# A minibinder on the helical face of a Clostridium regulator

The target was a metal-dependent transcriptional regulator from Clostridium, possibly a single domain of it. The site was mostly helical, with a hydrophobic patch bordered by acidic and other polar side chains.

Target sequence: MQLSKSQAHYIKAIYELSLDRGSVRVIDIANKLSVSKASASLAVSRLTSKGLLFRDLQRRVFLTQIGEREVIRLLDKFELLLWLLVTILGVNSEAAKQDACSMTYLLSKESICAICCFIKKEAYERSLCIRCPVTSQVCCQSISG

Starting binder, 68 residues: GFERFIESHDDPEFRAVMRRLLAIMREHGIDPDSAQARDAIRRAVYTYYNVDPDKLTESTFLRFLGLR

The predicted pose of the binder on its target:
Amino acid sequence: MQLSKSQAHYIKAIYELSLDRGSVRVIDIANKLSVSKASASLAVSRLTSKGLLFRDLQRRVFLTQIGEREVIRLLDKFELLLWLLVTILGVNSEAAKQDACSMTYLLSKESICAICCFIKKEAYERSLCIRCPVTSQVCCQSISG
Amino acid sequence: GFERFIESHDDPEFRAVMRRLLAIMREHGIDPDSAQARDAIRRAVYTYYNVDPDKLTESTFLRFLGLR
């Protein structure tokens, strides 16, 4: 599923708010993202119509199973980019965190797949099961070389 | 694997937090390279950098592992 940068930010915010197991409401999302309640309500409605969110009778916002998979894809991209920047390239943690956050929205599917394959080749460890950021499946690709 | 990732970070608090999570996994007999552990670790790394390291309690990490 293709998400816009804005939609990805909303999904991330909802995931982060849900970590405390508390209720997530449109006002909580609006406050976290520093946007109007109207803007957040519209975004939640759009994400609901895409099947990423649902609301209960008390209008609490939840991630669907599809929404959870999209969150996992975003988390996988972030970890993948930290592996590249910190572990392989030696970039300091603060710069790497900032760049990994920015790059998740900028990099094409092709680039993410190439980075994933490169890291698996560089690591050479079969036990390193990095979930594919594109397909959300465990990627254990071997690269002849 | 994951230990190389942890030790390559120049943030000593990150390393200390992640080593504590490794110890929790060992106490419960969980292989850090398992799919269960990788999903939990992925969420923990994200939480440290993008949410709040103080939210990475043992209880929260056990929830990520599916144990709570």
């Amino acid at each position: 599923m293709q998400l816009s940068k804005s939609q990805a930010h909303y999904i991330k915010a909802i995931y982060e708010l849900s970590l405390d197991r508390g209720s997530v409401r449109v006002i909580d999302i609006a406050n976290k993202l520093s946007v109007s309640k109207a803007s957040a309500s519209l975004a939640v409605s759009r994400l609901t119509s895409k099947g990423l969110l649902f609301r209960d009778l008390q209008r609490r916002v939840f991630l669907t199973q599809i929404g959870e998979r999209e969150v996992i894809r975003l988390l996988d991209k972030f970890e993948l980019l930290l592996w590249l920047l910190v572990t392989i390239l030696g970039v300091n943690s603060e710069a790497a965190k900032q760049d990994a956050c920015s790059m998740t929205y900028l990099l094409s599917k092709e680039s993410i797949c190439a980075i994933c394959c490169f890291i698996k080749k560089e690591a050479y460890e079969r036990s390193l099961c990095i979930r594919c950021p594109v397909t959300s499946q465990v990627c254990c690709q071997s690269i002849s070389g | 694997g994951f230990e190389r990732f942890i030790e390559s970070h120049d943030d000593p608090e990150f390393r200390a937090v992640m080593r504590r999570l490794l110890a929790i996994m060992r106490e419960h007999g969980i292989d850090p390279d398992s799919a269960q552990a990788r999903d939990a670790i992925r969420r923990a790394v994200y939480t440290y950098y993008n949410v709040d390291p103080d939210k990475l309690t043992e209880s929260t990490f056990l929830r990520f592992l599916g144990l709570r």

In the starting model, the binder's first helix and following loop lay over target L82, W83, V86 and T87. Its third helix crossed target Y15, L75 and F78, and the next loop reached target D20. All structures and outcomes here were computed, not measured by experiment. Each design added mutations to the best one so far, the working design.

## The central helices and the loop beside target D20

Against the working design, the D10Q and R42I variant lost heavily on predicted affinity. Binder D10 had hydrogen-bonded to target S93, and binder R42 had formed salt bridges with target D76 and E79. The variant could not be placed reliably on the target. Isoleucine cannot pair with a carboxylate, which suggested one cause, but either mutation could have been responsible.

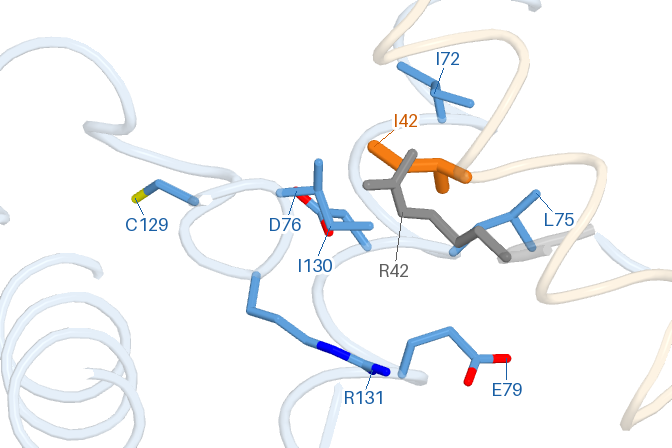
R42I near target L75, D76 and E79, with the old side chain gray, the new one orange and target residues blue. These views use one predicted model apiece and draw its polar contacts as dashes; the discussion ignores those that don't recur across predictions.

Computationally, the binder carrying F5L and Y49F bound far less favorably than the working design. F5, in helix 1, had rested against target L82 and W83, while Y49, in helix 3, met target F78, L82 and K97. No dependable binding mode emerged, and the cost of losing the F5 ring could not be separated from that of losing the Y49 hydroxyl.

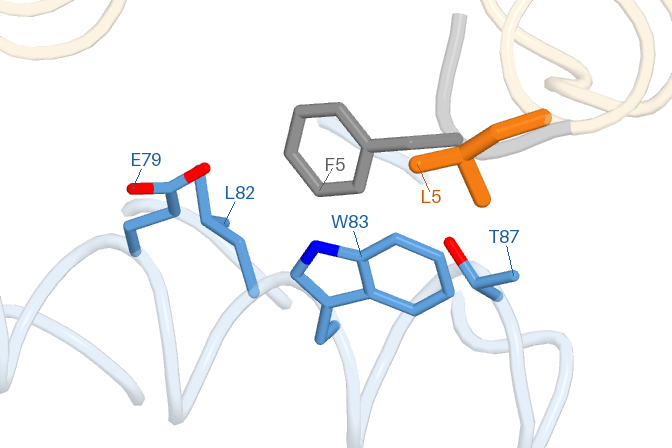
F5L, overlaid on the earlier pose, near target L82, W83 and T87.

Carrying K55R, the binder was predicted to bind like the working design. From the loop after helix 3, lysine and arginine both made a salt bridge to target D20, so either positive group seemed to serve. The mutation was not kept.

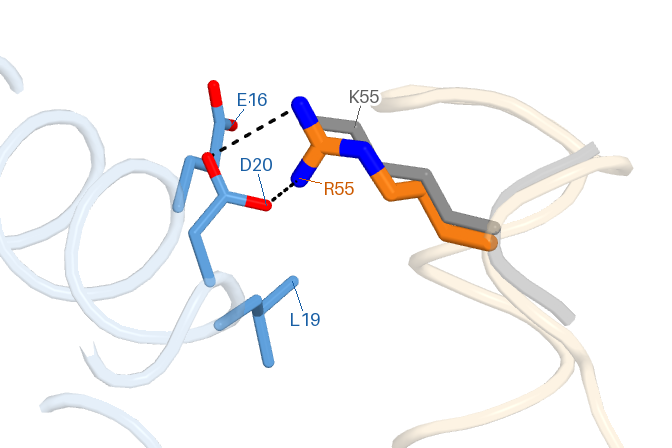
K55R beside target E16, L19 and D20.

The V51L variant tied with the working design on predicted affinity and was set aside. At the end of helix 3, leucine touched target E16 and L19 just as valine had. Small shifts elsewhere, including a hydrogen bond from binder R4 to the backbone of target A123, brought no net benefit.

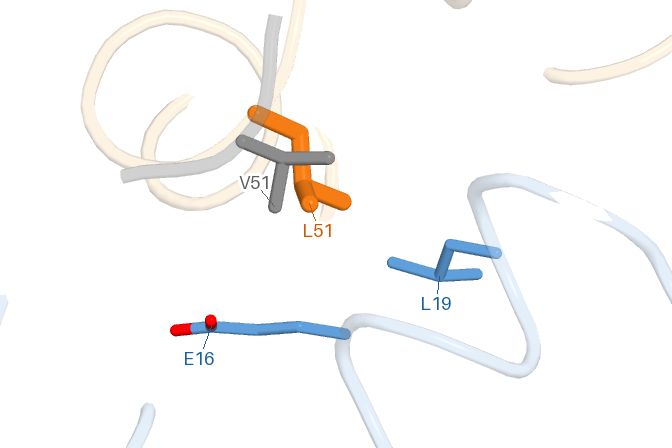
V51L beside target E16 and L19.

Computationally, the binder with D11E and K55L compared very unfavorably with the working design. Binder D11, in the loop after helix 1, had only grazed target S93, whereas K55 had paired with target D20. Losing that charge pair was a plausible cause, but the variant's placement was uncertain and D11E could not be excluded.

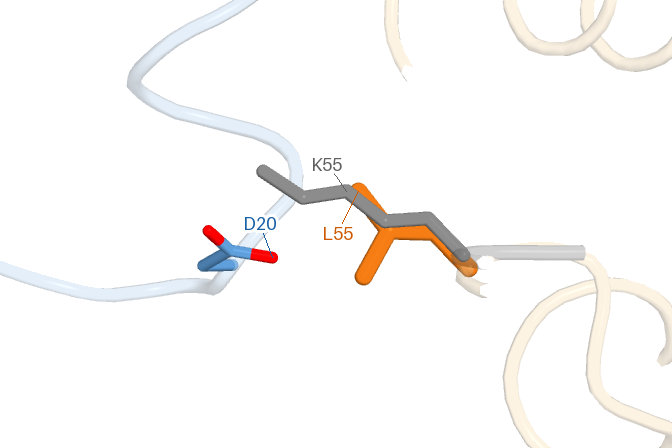
K55L, overlaid on the earlier pose, near target D20.

Carrying D33S and Y49E, the binder was expected to bind far worse than the working design. Binder D33 sat in a loop with no lasting target contact, while Y49 had covered target F78 and L82. No reliable complex was found. I suspected the cost of putting a carboxylate on that hydrophobic patch, even with target K97 nearby, though Y49E was not tested alone.

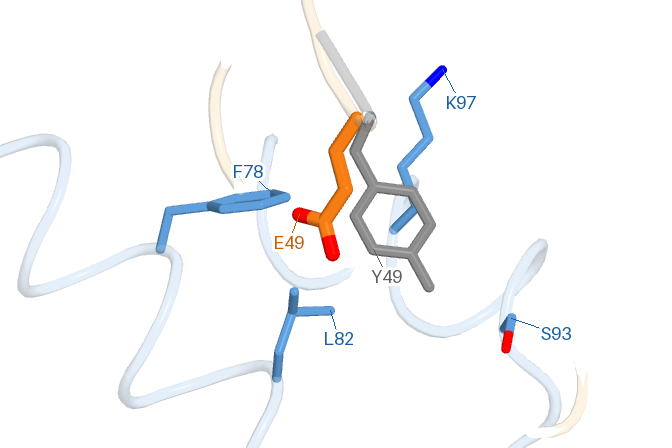
Y49E, overlaid on the earlier pose, near target F78, L82 and K97.

## The amino terminus and the scaffold behind the interface

Against the working design, the G1D variant lost by a wide margin on predicted affinity. The glycine backbone had hydrogen-bonded to target E125; aspartate gave up that bond and only brushed target W83 and C129. Repulsion from E125 may have displaced the terminus.

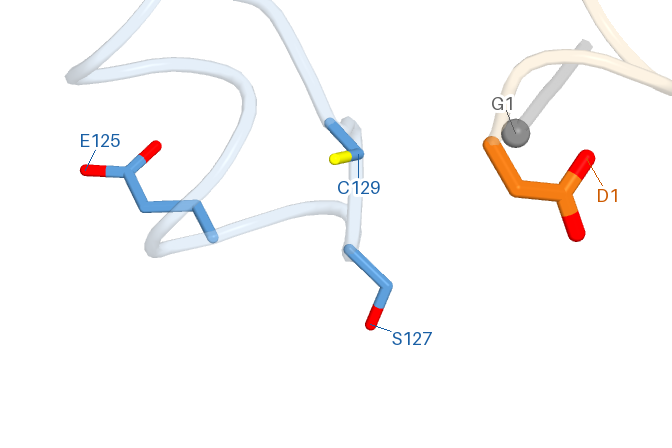
G1D near target E125, S127 and C129.

Computationally, the binder carrying F61M bound more favorably than the working design, and took its place. Neither side chain at this helix 4 position held a contact with the target. Elsewhere, however, binder R42 gained packing against target I72, binder V45 met target F78, and binder R4 hydrogen-bonded to the backbone of target A123. The more flexible methionine may have let the helices settle differently against the site.

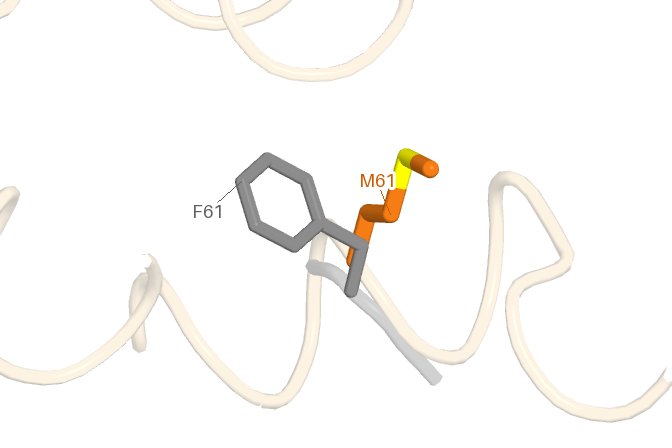
F61M, with no target residue close enough to draw.

Carrying I24L, the binder was predicted to bind about as well as the new working design. Both isomers, in helix 2, stayed clear of the target, consistent with a neutral swap. It was not kept.

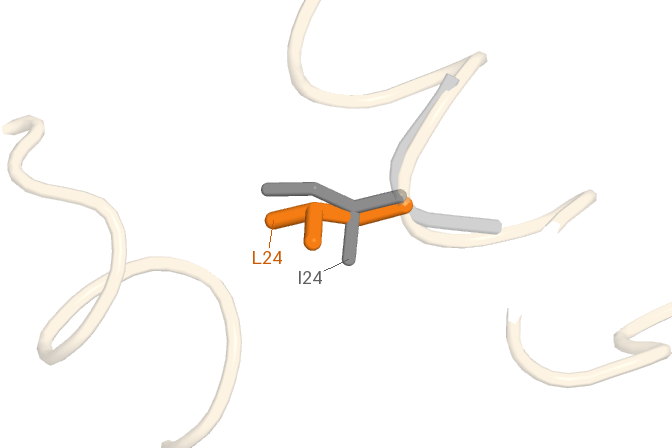
I24L, with no target residue close enough to draw.

## Helix 3 and the acidic rim

Against the working design, the V45P variant lost heavily on predicted affinity. Binder V45 had leaned on target F78, and with proline there was no well-defined complex. Proline lacks the amide hydrogen a helix needs, so it probably distorted helix 3 amid several contact residues.

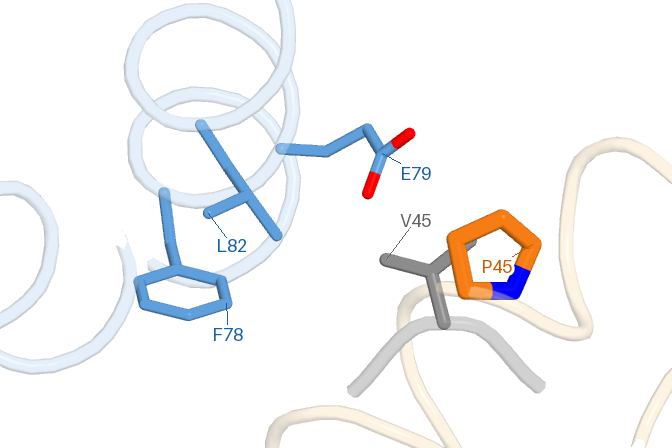
V45P near target F78, E79 and L82.

Computationally, the binder carrying R38W bound less favorably than the working design. In that design, R38 reached from helix 3 to form salt bridges with target D76 and E79 and a hydrogen bond to the backbone of target C129. Tryptophan lay instead against target S127, I130 and R131, and binder R4 lost its bond to target A123. The new packing apparently did not repay the lost polar contacts.

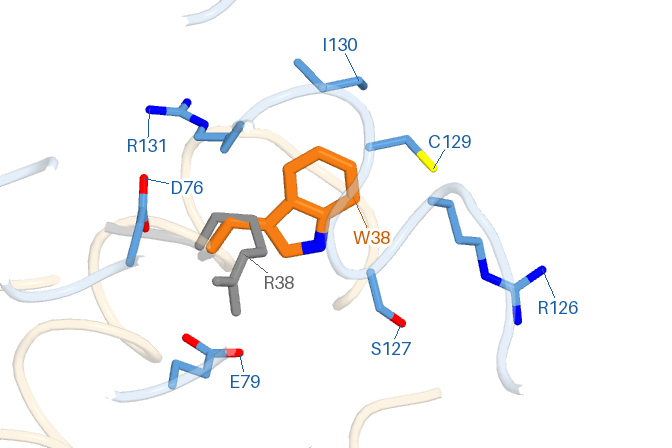
R38W near target D76, E79, S127, C129, I130 and R131.

Carrying I24L and K55R together, the binder was predicted to bind better, and it became the working design, with F61M retained. Binder L24 remained off the interface, while R55 kept the salt bridge to target D20 and also packed against it. Each mutation had tied alone, although K55R had been tried before F61M was present. Neither could take sole credit, and the contacts explained little of the gain.

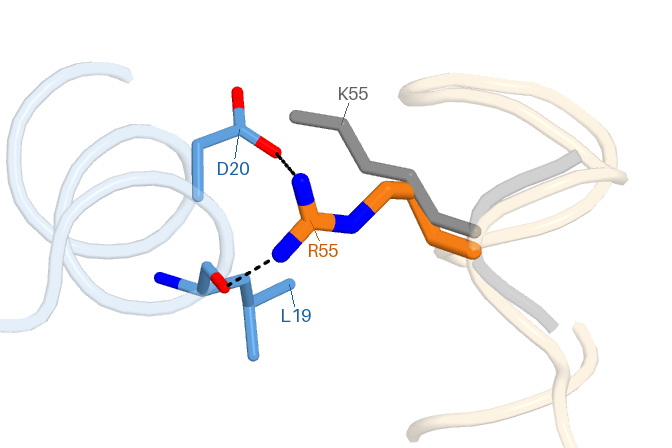
K55R beside target L19 and D20.

Against this working design, the R43F and Y46K variant fell far behind on predicted affinity. On helix 3, R43 had hydrogen-bonded to target Y15 and paired with target E68. Binder Y46 had nestled among target K12, Y15, E16 and L75, with a hydrogen bond to E16. The variant found no convincing orientation. Phenylalanine cannot make arginine's polar bonds and lysine lacks tyrosine's broad ring, so either change may have hurt.

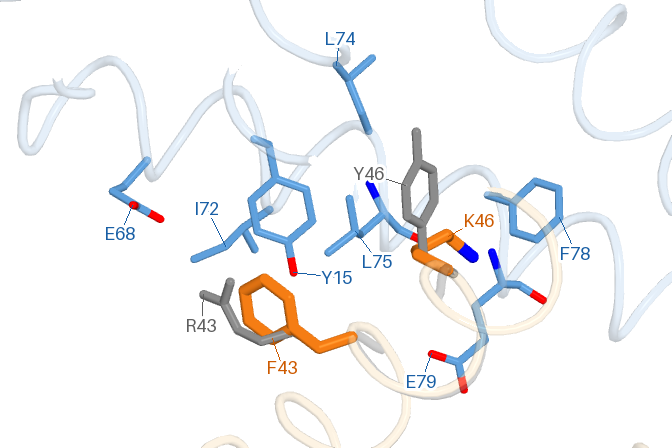
R43F and Y46K, overlaid on the earlier pose, near target Y15, E68, L75 and F78.

## The hydrophobic patch and the flanking loops

Computationally, the binder carrying F5H bound much less favorably than the working design. Histidine still touched target L82 and W83 and even added a hydrogen bond to target T87. But binder S8 lost its own bond to T87, binder R4 came off target W83, and binder D10 lost its backbone bond to target S93. The smaller, more polar ring seemed to suit the patch poorly and unsettle its neighbors.

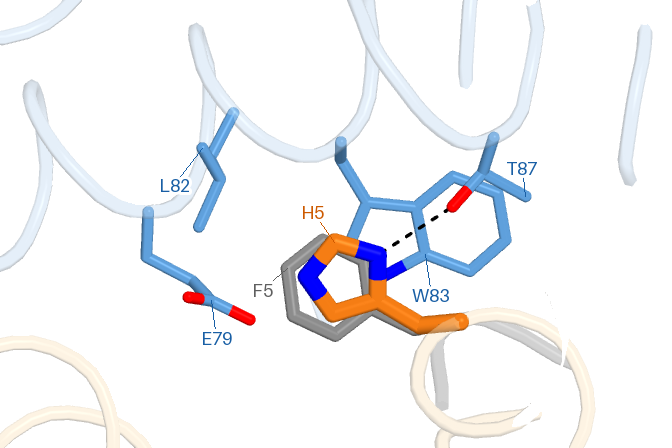
F5H near target L82, W83 and T87.

Carrying V45P, now alongside I24L and K55R, the binder was again predicted to bind far worse than the working design. Valine's contact with target F78 gave way to an uncertain placement, as expected if the problem lay in the helix backbone.

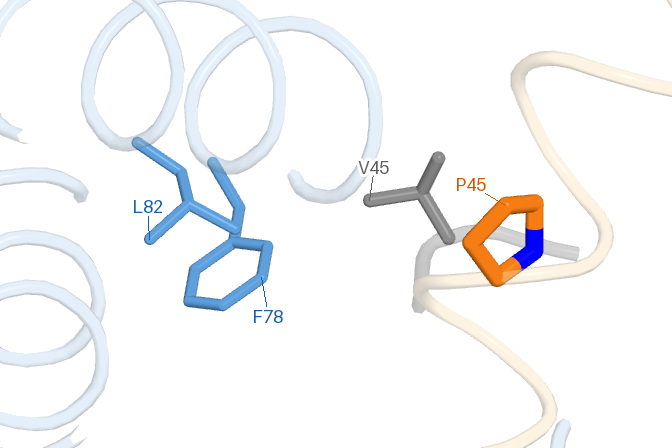
V45P near target F78 and L82.

The V45P and S59A variant also lost heavily to the working design on predicted affinity. Binder S59, in helix 4, had no persistent target contact, and the complex was again poorly defined. Proline alone had been enough to do this, and S59A did not rescue it.

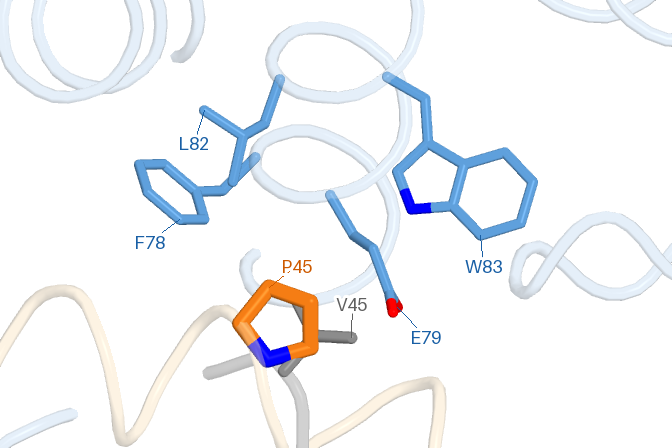
V45P near target F78, E79, L82 and W83.

Computationally, the binder carrying D52G and S59A bound comparably to the working design. Neither the loop position nor the helix 4 position engaged the target before or after, which probably explained the tolerance. The pair was not kept.

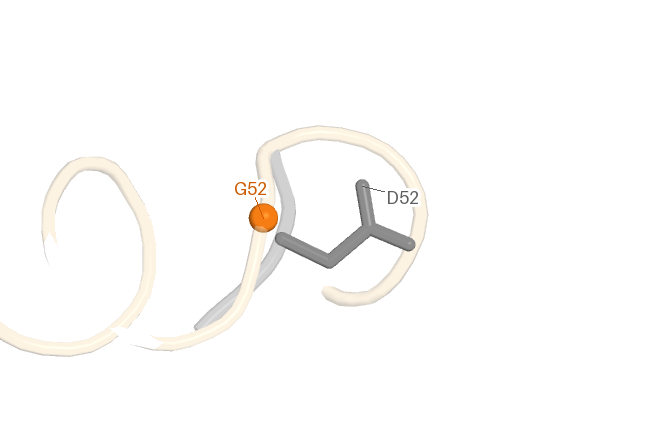
D52G, with no target residue close enough to draw.

Carrying H9M, the binder was predicted to bind far worse than the working design. From the loop after helix 1, methionine kept histidine's contact with target V86 and also reached target S93. Meanwhile binder D10 lost its backbone bond to S93, binder R55 stopped packing against target D20, and binder R63 came near the like charge of target R21. The longer side chain may have crowded the loop and shifted the binder.

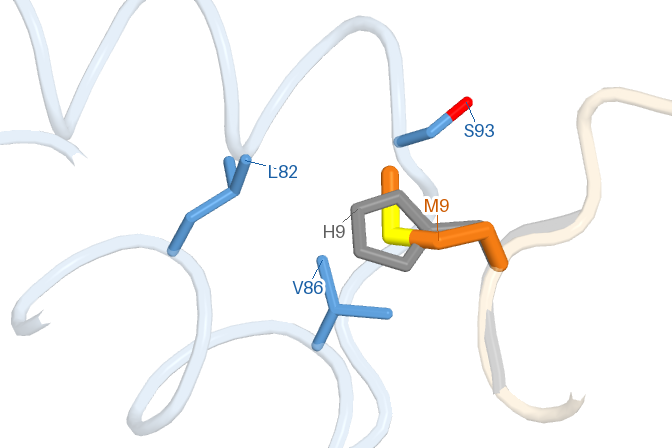
H9M near target L82, V86 and S93.

## The interface as a whole

The best design carried I24L, K55R and F61M. Its predicted binding was far better than that of the starting design, and its interface was modelled with confidence.

Final binder: GFERFIESHDDPEFRAVMRRLLALMREHGIDPDSAQARDAIRRAVYTYYNVDPDRLTESTMLRFLGLR

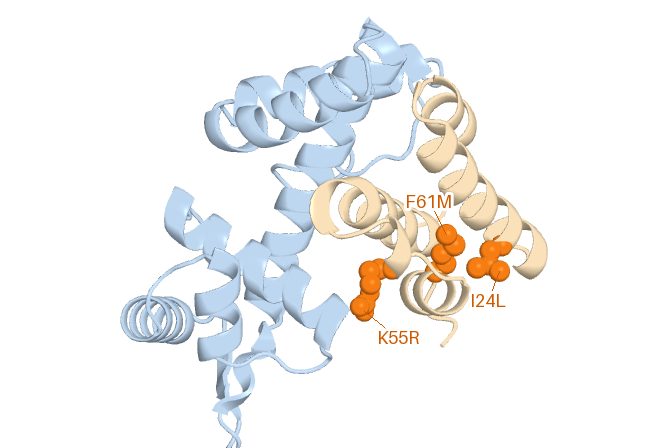
The final complex, with the target pale blue, the binder pale orange and the side chains changed from the start as orange spheres.

The predictions favored a binder that covered the target's F78, L82 and W83 patch with aromatic and nonpolar side chains, here F5, V45 and Y49, while binder Y46 supplied both a ring against target Y15 and a hydrogen bond to target E16. Around that center they favored positive charges facing the target's acids: binder R38 to E79, R42 to D76, R43 to E68, and arginine or lysine at 55 to D20. At the other edge, binder S8 and D10 hydrogen-bonded to target T87 and S93, with binder H9 between them on target V86. Several of these preferences rested on modelled contacts or paired mutations, so they were less certain than those tested singly.

The predictions argued against proline within helix 3, an acidic first residue, histidine in place of binder F5, and trading established polar bonds for extra hydrophobic contact at binder positions 9 and 38. They favored conservative changes that preserved the main contacts, including changes at positions that did not themselves engage the target.